# Reading a Nanobody Interface on a Hotdog Fold Thioesterase

## The two sequences

The target is a hotdog fold thioesterase from Actinomycetota, possibly one domain of a longer protein. The binder is a nanobody of 120 residues, a single antibody domain that reaches its target mainly through three loops, CDR1, CDR2 and CDR3. Both chains are numbered sequentially from the first residue shown, so binder numbers may differ from standard antibody schemes.

Target: MQEILSSSFGEGVPIVDEVTSDGVTVRYLVNERNARPGGTLSGPTMMMLADTAAWVAIMSRVGPELLAVTTSLTINFLRKPSISDLVAEATLDKLGRKLGVVSVRLYSSDTRDLVATSSVTYARPS

Starting nanobody: QVQLQESGGGLVQAGGSLRLSCAASGSSFSFLIMGWYRQAPGKQRELVAAIFIAGIAYYANSVKGRFTISRDNAANTVYLQMNSLKPEDTAVYYCNVNLRVHFGSNDNYWGQGTQVTVSS

Predicted structure:
């Protein structure tokens, strides 16, 4: 029996393509199931990917922080993504004792079009 | 509800090896981080190793080079291969998984723990 009800969020598995001292590149796979309207290519899903990329960028430096949370996310949707994998390039702007600030740029992999930009602030536990 | 089933603990001589497993069920979401923590009597719970969904692993300094963490995403299972065990590795080992099911959330789930005892 095929799953009829699919989440519009969180179904994909991001692949970490690169980790540097300044950030990470993650790729979110798009397949037939998650390319539907309201799926991986939707605005809410792009916000989730930006949040996840920022989280990976911070956790790749400090390890898992069980109580850390996102406190703000700002996103600009610039262009409708193509039906292809989404690439999130996260740059760590600040990693302080209490706050992490990450810039994220989202691209369609096939066109390399910039489809969204985001700024994510992450609260670190004391 | 996420449920975690740990296995593989036990008694082993110093220099020996153990492999811990933890299978997770009860969620349709992929776990972003799976990991192992340990707690010795009278001590605080500490991170041993963690692995991201994409395979990036972190290790406590005390276990680097001796322990290897891995995961099977299709089975939602995390493993800890513990080699060259020392008496100071004696502790209860807890599986931990992390989900982000809502924007900004950081939901952690814990197993009941499995005892590892390393005799000299």
């Amino acid at each position: 029996m095929q799953e009829i009800l699919s989440s519009s969020f969180g179904e994909g598995v991001p692949i970490v393509d690169e980790v540097t001292s300044d950030g990470v590149t993650v790729r979110y796979l798009v397949n037939e199931r998650n390319a539907r309207p309201g799926g991986t290519l939707s605005g809410p899903t792009m916000m989730m990917l930006a949040d996840t990329a920022a989280w990976v960028a911070i956790m790749s430096r400090v390890g898992p922080e069980l109580l850390a949370v996102t406190t703000s996310l700002t996103i600009n949707f610039l262009r409708k993504p193509s039906i292809s994998d989404l690439v999130a390039e996260a740059t760590l702007d600040k990693l302080g004792r209490k706050l992490g600030v990450v810039s994220v740029r989202l691209y369609s992999s096939d066109t390399r079009d910039l489809v969204a930009t985001s700024s994510v602030t992450y609260a670190r536990p004391s | 509800q996420v449920q975690l089933q740990e296995s593989g603990g036990g008694l082993v001589q110093a220099g020996g090896s153990l492999r811990l497993s933890c299978a997770a069920s009860g969620s349709s979401f992929s776990f972003l981080i799976m990991g192992w923590y340990r707690q010795a009597p009278g001590k605080q719970r500490e991170l041993v190793a963690a692995i991201f969904i994409a395979g990036i692993a972190y290790y406590a300094n005390s276990v680097k080079g001796r322990f290897t963490i891995s995961r099977d995403n299709a089975a939602n299972t995390v493993y800890l291969q513990m080699n060259s065990l020392k008496p100071e590795d004696t502790a209860v080992y807890y599986c931990n998984v992390n989900l982000r099911v809502h924007f900004g959330s950081n939901d952690n789930y814990w197993g009941q723990g499995t005892q590892v005892t390393v005799s000299s």

## The site

The target surface considered here combines three kinds of structure. Helical residues include Met47, Met48, Asp51, Thr52, Trp55 and Met59, giving a largely hydrophobic face with an acidic residue in it. Strand residues include Val16, Glu18, Val19, Thr70 and Leu73. Loops add Gly12, Val13, Pro14, Gly63, Pro64 and Leu66.

Every structure and every outcome below is computed: a structure prediction model's interface score, not a laboratory assay, decides how each change is labelled. Whether any of these nanobodies really binds is unknown. Each round makes one or more substitutions in the baseline, the best design so far. The starting nanobody has no reliable predicted placement on the target, so its contacts cannot be described.

## CDR1 and CDR3 near Trp55

The opening round changes two neighbors in CDR1, Leu32→His/Ile33→Tyr. Both original side chains are greasy; the replacements bring a polar ring and a larger aromatic ring with a hydroxyl. What the originals touch is unknown. The pair ranks lower than the baseline, which stays as it was. The variant has no dependable placement either, so the contacts offer no explanation, and the two effects cannot be separated.

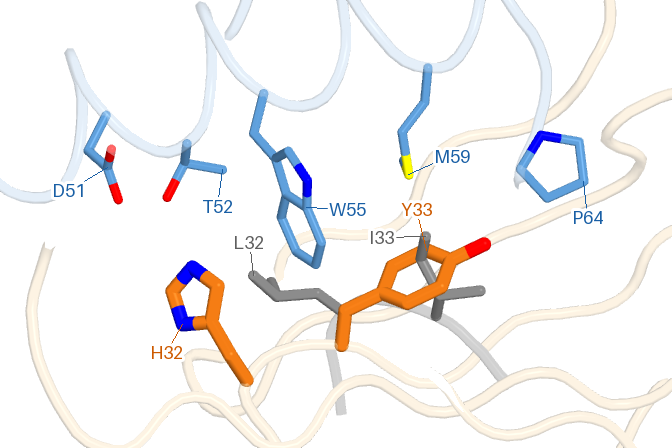
Close-up of Leu32→His/Ile33→Tyr, old side chains gray and new ones orange, with target residues Asp51, Thr52, Trp55, Met59 and Pro64 in blue. Throughout, dashed lines are the polar contacts of just the one model drawn; some don't hold up in repeat predictions, and the text doesn't count them.

The next round moves to CDR3 with Arg100→Pro/Asn106→Asp. The first substitution removes a long, positively charged side chain and adds a rigid residue; the second turns a neutral amide into a negative charge. The starting contacts are again unknown. Together the changes are computed to be unfavorable, and the baseline is kept. With no trustworthy placement before or after, neither substitution can be singled out.

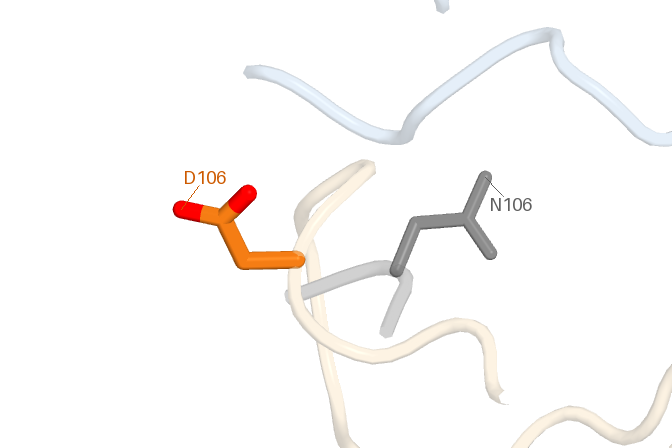
Close-up of Asn106→Asp, with the old binder laid onto the new pose and no target residue close enough to be drawn.

Asn98→Gln, also in CDR3, is a gentler change: the amide stays and the side chain grows by one carbon. Asn98 has no contacts that can be stated with confidence. The variant outperforms the baseline in silico and replaces it. Gln98 is now modelled in light contact with the target's Trp55, Pro64 and Leu66. The extra length may help it reach them, though without a clear earlier placement this is only a suggestion.

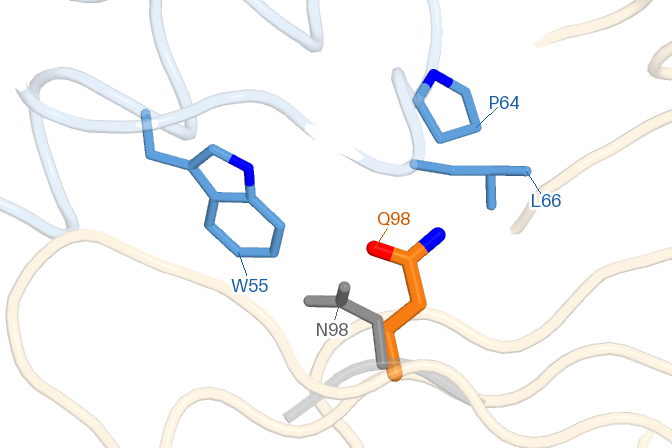
Close-up of Asn98→Gln, with target residues Trp55, Pro64 and Leu66.

With a placement to work from, Ile33 in CDR1 can be seen resting against the target's Trp55 and Pro64. The substitution is Ile33→Leu, which keeps the size and greasiness but moves the branch point of the side chain. It is predicted to be advantageous and becomes the new baseline. Leu33 sits against Met59 and Pro64. Elsewhere, the binder's Tyr58 gains packing on Pro64, and Asn106 gains hydrogen bonds to Trp55 and to the backbone of Glu65. The leucine shape may simply fit this hydrophobic patch better.

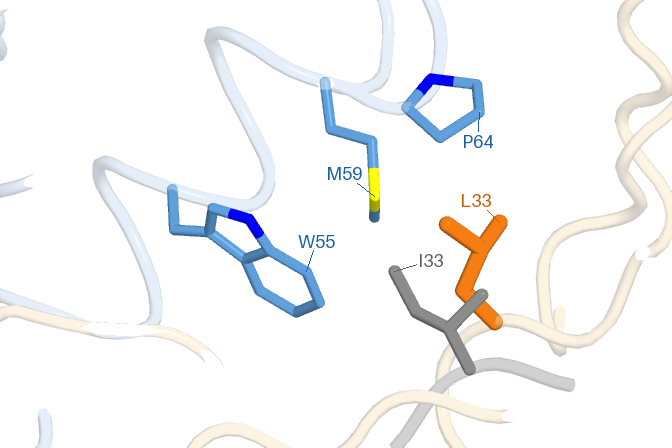
Close-up of Ile33→Leu, with target residues Trp55, Met59 and Pro64.

## CDR2 beside the Val16 strand

In CDR2, Ala54 makes no lasting contact with the target. Ala54→Gly trims away its only side-chain carbon. The result is predicted to be tolerated, with no real change in rank, so the baseline keeps alanine. Gly54 comes into slight contact with Val16, while the binder's Arg100 loses its packing on Tyr122. A side chain that contributes little leaves little to lose, which may be why the ranking hardly moves.

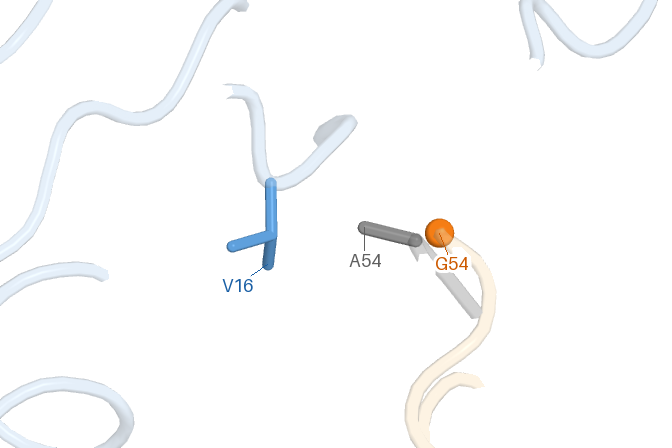
Close-up of Ala54→Gly, with the old binder laid onto the new pose and target residue Val16.

A broader round follows: Phe29→Tyr/Phe52→Leu/Ile53→Val/Ala54→Leu. In the baseline, Phe29 in CDR1 and Ala54 have no steady contact, Phe52 packs against Met59, and Ile53 only grazes Val16. The combination is expected to be a stronger binder, and all four changes are carried forward. Tyr29 now lies against Gly12 and Val13, Leu52 keeps Met59, Val53 settles on Val16, and Leu54 covers Val16 and Glu18. The added hydrophobic contact along the strand is a plausible contributor, but nothing here shows which substitution matters most.

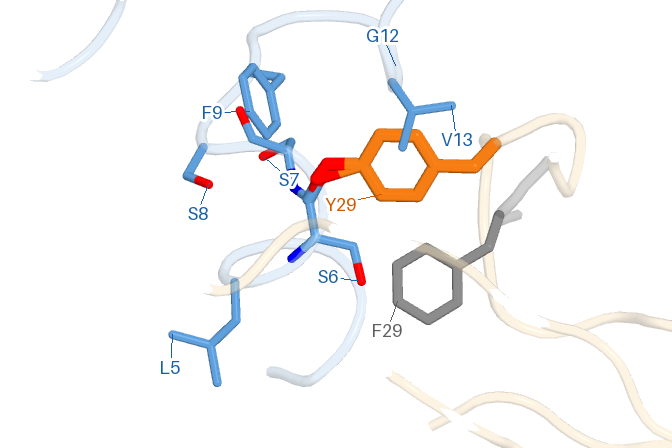
Close-up of Phe29→Tyr, with target residues including Phe9, Gly12 and Val13.

Another four-part round is Tyr29→Leu/Val101→Tyr/Ser105→Lys/Asn106→Leu. Tyr29 packs on Gly12 and Val13; Val101 lightly meets Ser8, Val13 and Met48; Ser105 brushes Ala68; Asn106 both hydrogen-bonds to Trp55 and packs on it. This set underperforms in silico, and the baseline stands. Leu29 and Lys105 have no steady contact, Tyr101 keeps only a slight touch on Met48, and Leu106 still packs on Trp55 but cannot make the side-chain hydrogen bond. Lost contacts may explain the drop, but the blame cannot be divided among the four.

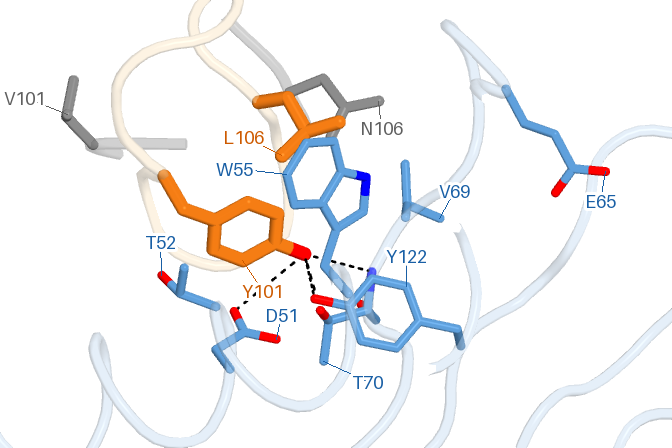
Close-up of Val101→Tyr/Asn106→Leu, with target residues including Asp51, Trp55, Thr70 and Tyr122.

Leu54, now packed on Val16 and Glu18, is tested alone with Leu54→Tyr. The change offers an aromatic ring and a hydroxyl in place of a compact greasy side chain. It ranks lower, and leucine remains in the baseline. Tyr54 packs on Ile15 and Val16 but gives up Glu18. The larger ring may suit this spot less well, even though it still finds hydrophobic neighbors.

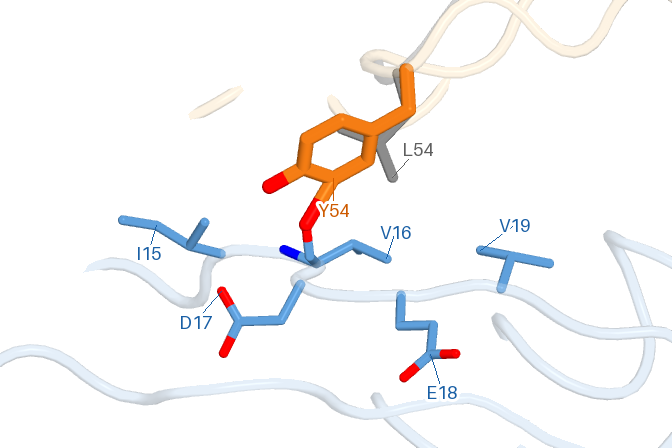
Close-up of Leu54→Tyr, with target residues Ile15, Val16, Asp17, Glu18 and Val19.

## Inside CDR1 and the start of CDR3

Leu32 in CDR1 packs against the target's Val13 and Trp55. Leu32→Ser replaces that hydrophobic side chain with a small polar one. The variant is computed to be strongly unfavorable, and the baseline is unchanged. The confident placement disappears as well, so no new contacts can be listed. Losing a greasy anchor beside Trp55 is the likely reason.

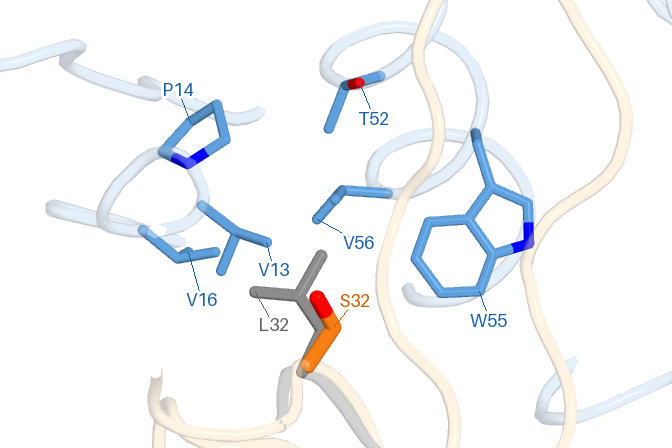
Close-up of Leu32→Ser, with the variant laid onto the earlier design's pose and target residues including Val13, Trp55 and Val56.

At the edge of CDR1, Ser27 just reaches the target's Glu3. Ser27→Asp introduces a negative charge near that acidic residue. One might expect repulsion, yet the change is predicted to be tolerated, leaving the ranking about level and the baseline as it was. Asp27 has no steady target contact, which suggests that this position has little influence.

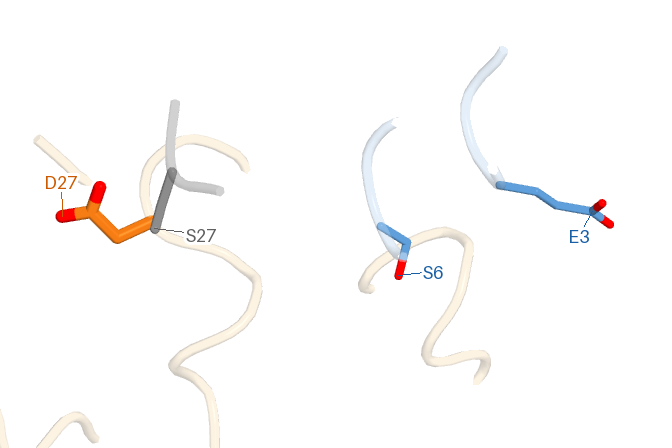
Close-up of Ser27→Asp, with target residues Glu3 and Ser6.

Asn96, near the start of CDR3, makes only a faint contact with Leu66. Asn96→Ala removes its polar amide. This variant is expected to be a much weaker binder, and asparagine is retained. Ala96 touches nothing steadily, but losing so slight a contact does not account for so large a drop. A role within the nanobody itself is possible, though the contacts cannot show it.

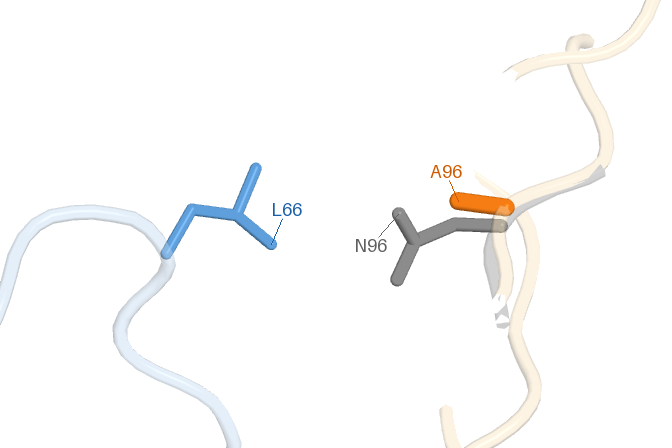
Close-up of Asn96→Ala, with target residue Leu66.

## The Gly63 turn and the Asp51 helix

Tyr58 in CDR2 uses its side chain to hydrogen-bond to the backbone of Met59 and Ser60, and it packs on Ser60 and Gly63. Tyr58→Arg exchanges the neutral ring for a long positive chain. It is predicted to be damaging, so the baseline keeps tyrosine. Arg58 hydrogen-bonds to the backbone of Arg61 instead and still packs on Gly63. Placing a positive charge close to the target's own Arg61 may be part of the cost.

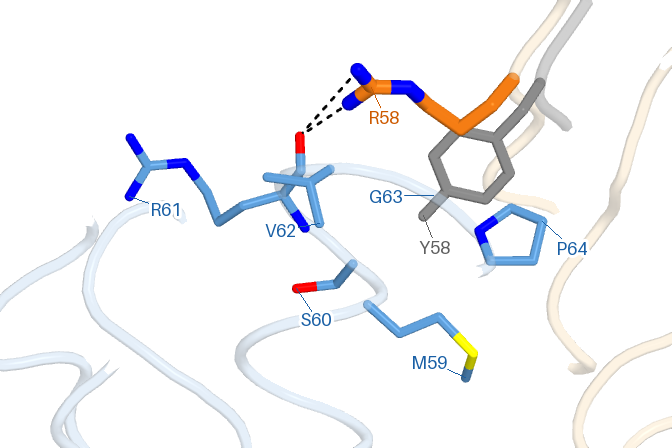
Close-up of Tyr58→Arg, with target residues Met59, Ser60, Arg61, Val62, Gly63 and Pro64.

Arg100 in CDR3 is the busiest residue in the baseline. Its side chain forms a salt bridge with Asp51 and a hydrogen bond to Thr70, and packs on Trp55 and Tyr122; its backbone hydrogen-bonds to Thr52. Arg100→Phe keeps bulk but discards the charge. The variant ranks lower and is set aside. Phe100 packs only on Pro14, and the whole pose shifts. Tyr29, Leu33 and Val101 pick up contacts, while Phe103 loses Met48 and Asp51, and Gly104 loses its backbone hydrogen bond to Asp51. An uncharged ring cannot replace the salt bridge, which probably weighs against it.

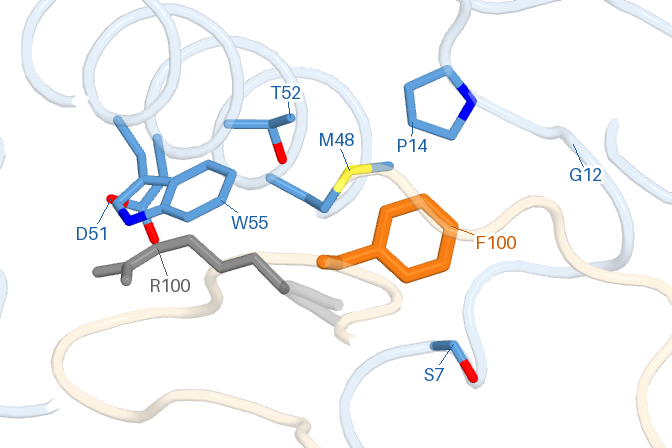
Close-up of Arg100→Phe, with target residues including Pro14, Asp51, Thr52 and Trp55.

Nearby, Phe103 packs on Met47, Met48, Asp51 and Leu73. Phe103→Leu swaps the aromatic ring for a smaller hydrophobic side chain. The two rank about the same, and phenylalanine stays in the baseline. Leu103 keeps Met47, Met48 and Asp51 but loses Leu73. Hydrophobic character seems to matter more here than an aromatic ring.

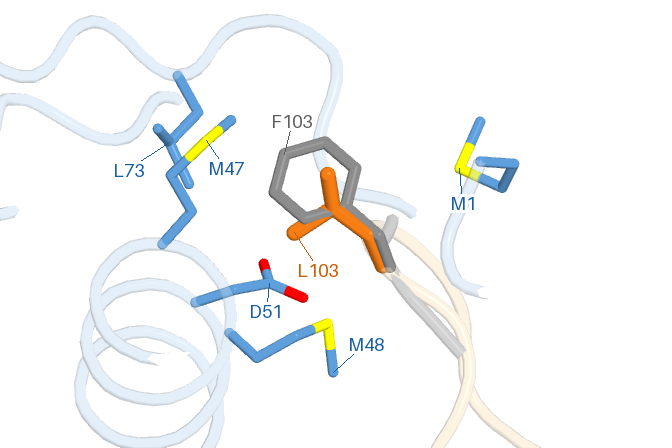
Close-up of Phe103→Leu, with target residues Met1, Met47, Met48, Asp51 and Leu73.

## Position 58 again, and the flanks of CDR3

The next round pairs Tyr58→His/Leu99→Asn. Tyr58 holds the backbone of Met59 and Ser60 as before, and Leu99 lightly contacts Val13 and Trp55. The pair outperforms the baseline in silico and is carried forward. His58 preserves both backbone hydrogen bonds and packs on Arg61, Val62 and Gly63; Asn99 packs on Val13. There are losses too: Phe103 leaves Met47, and Gly104 gives up a backbone hydrogen bond with Thr70. A smaller ring that still hydrogen-bonds may suit position 58, but the gain belongs to the pair.

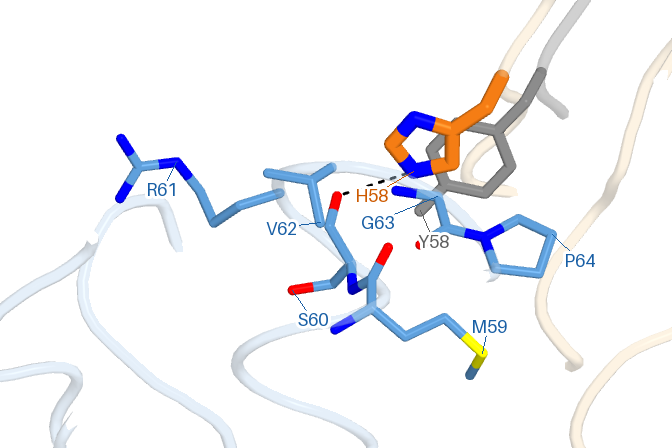
Close-up of Tyr58→His, with target residues Met59, Ser60, Arg61, Val62, Gly63 and Pro64.

Asn108, late in CDR3, skims Leu66. Asn108→Arg provides more length and a positive charge. It is predicted to be tolerated without a meaningful change, so asparagine stays. Arg108 packs on Leu66 and hydrogen-bonds to its backbone, while Val101 loses its packing on Val13. The gain and the loss may roughly offset each other.

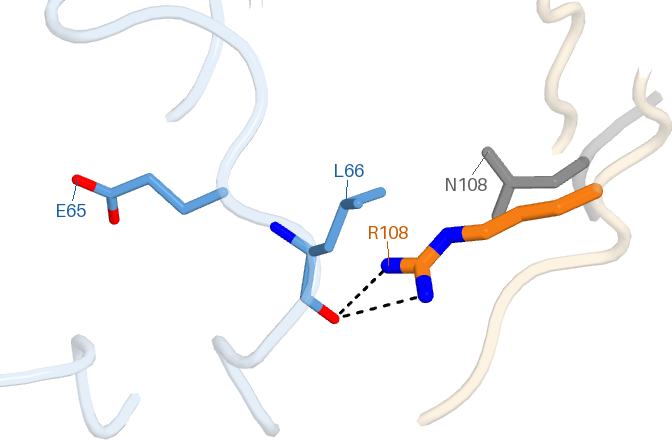
Close-up of Asn108→Arg, with target residues Glu65 and Leu66.

## The complete design

The best design overall is the baseline set by Tyr58→His/Leu99→Asn. It also carries Asn98→Gln, Ile33→Leu, Phe29→Tyr, Phe52→Leu, Ile53→Val and Ala54→Leu. It ranks far higher than the starting nanobody, and its predicted interface is moderately confident.

Final nanobody: QVQLQESGGGLVQAGGSLRLSCAASGSSYSFLLMGWYRQAPGKQRELVAAILVLGIAHYANSVKGRFTISRDNAANTVYLQMNSLKPEDTAVYYCNVQNRVHFGSNDNYWGQGTQVTVSS

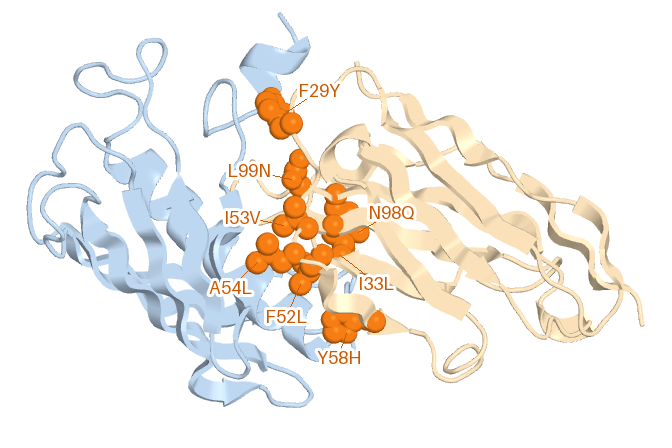
The whole final complex, with the target pale blue, the binder pale orange and the side chains that differ from the start shown as orange spheres.

## What this target wants from a binder

The predictions favor a hydrophobic core from CDR1 against Trp55, Met59 and Pro64. Leucine is preferred to serine at position 32 by a wide margin, and to isoleucine at position 33. Beside it, CDR2 should offer compact greasy side chains to Val16 and Glu18: at position 54, leucine ranks above tyrosine, while its advantage over alanine comes from a combined round.

CDR3 should present a positive charge to Asp51. Arg100 does so, and phenylalanine there ranks lower; proline also fell short, but alongside another change. Position 103 needs a hydrophobic side chain, either phenylalanine or leucine. Gln98 is favored over asparagine, and Asn96 is worth keeping even though its contacts do not explain why. Asn106 both packs on and hydrogen-bonds to Trp55, but its replacements were tried only in combinations, so its importance is less certain.

Near Gly63, position 58 favors a ring that can hydrogen-bond to the target's backbone. Tyrosine ranks above arginine, and histidine appears in the best design, though its own effect is not isolated. Positions 27 and 108 look permissive. The main things to avoid are a small polar residue at 32, the loss of positive charge at 100, and added positive charge at 58 beside the target's Arg61.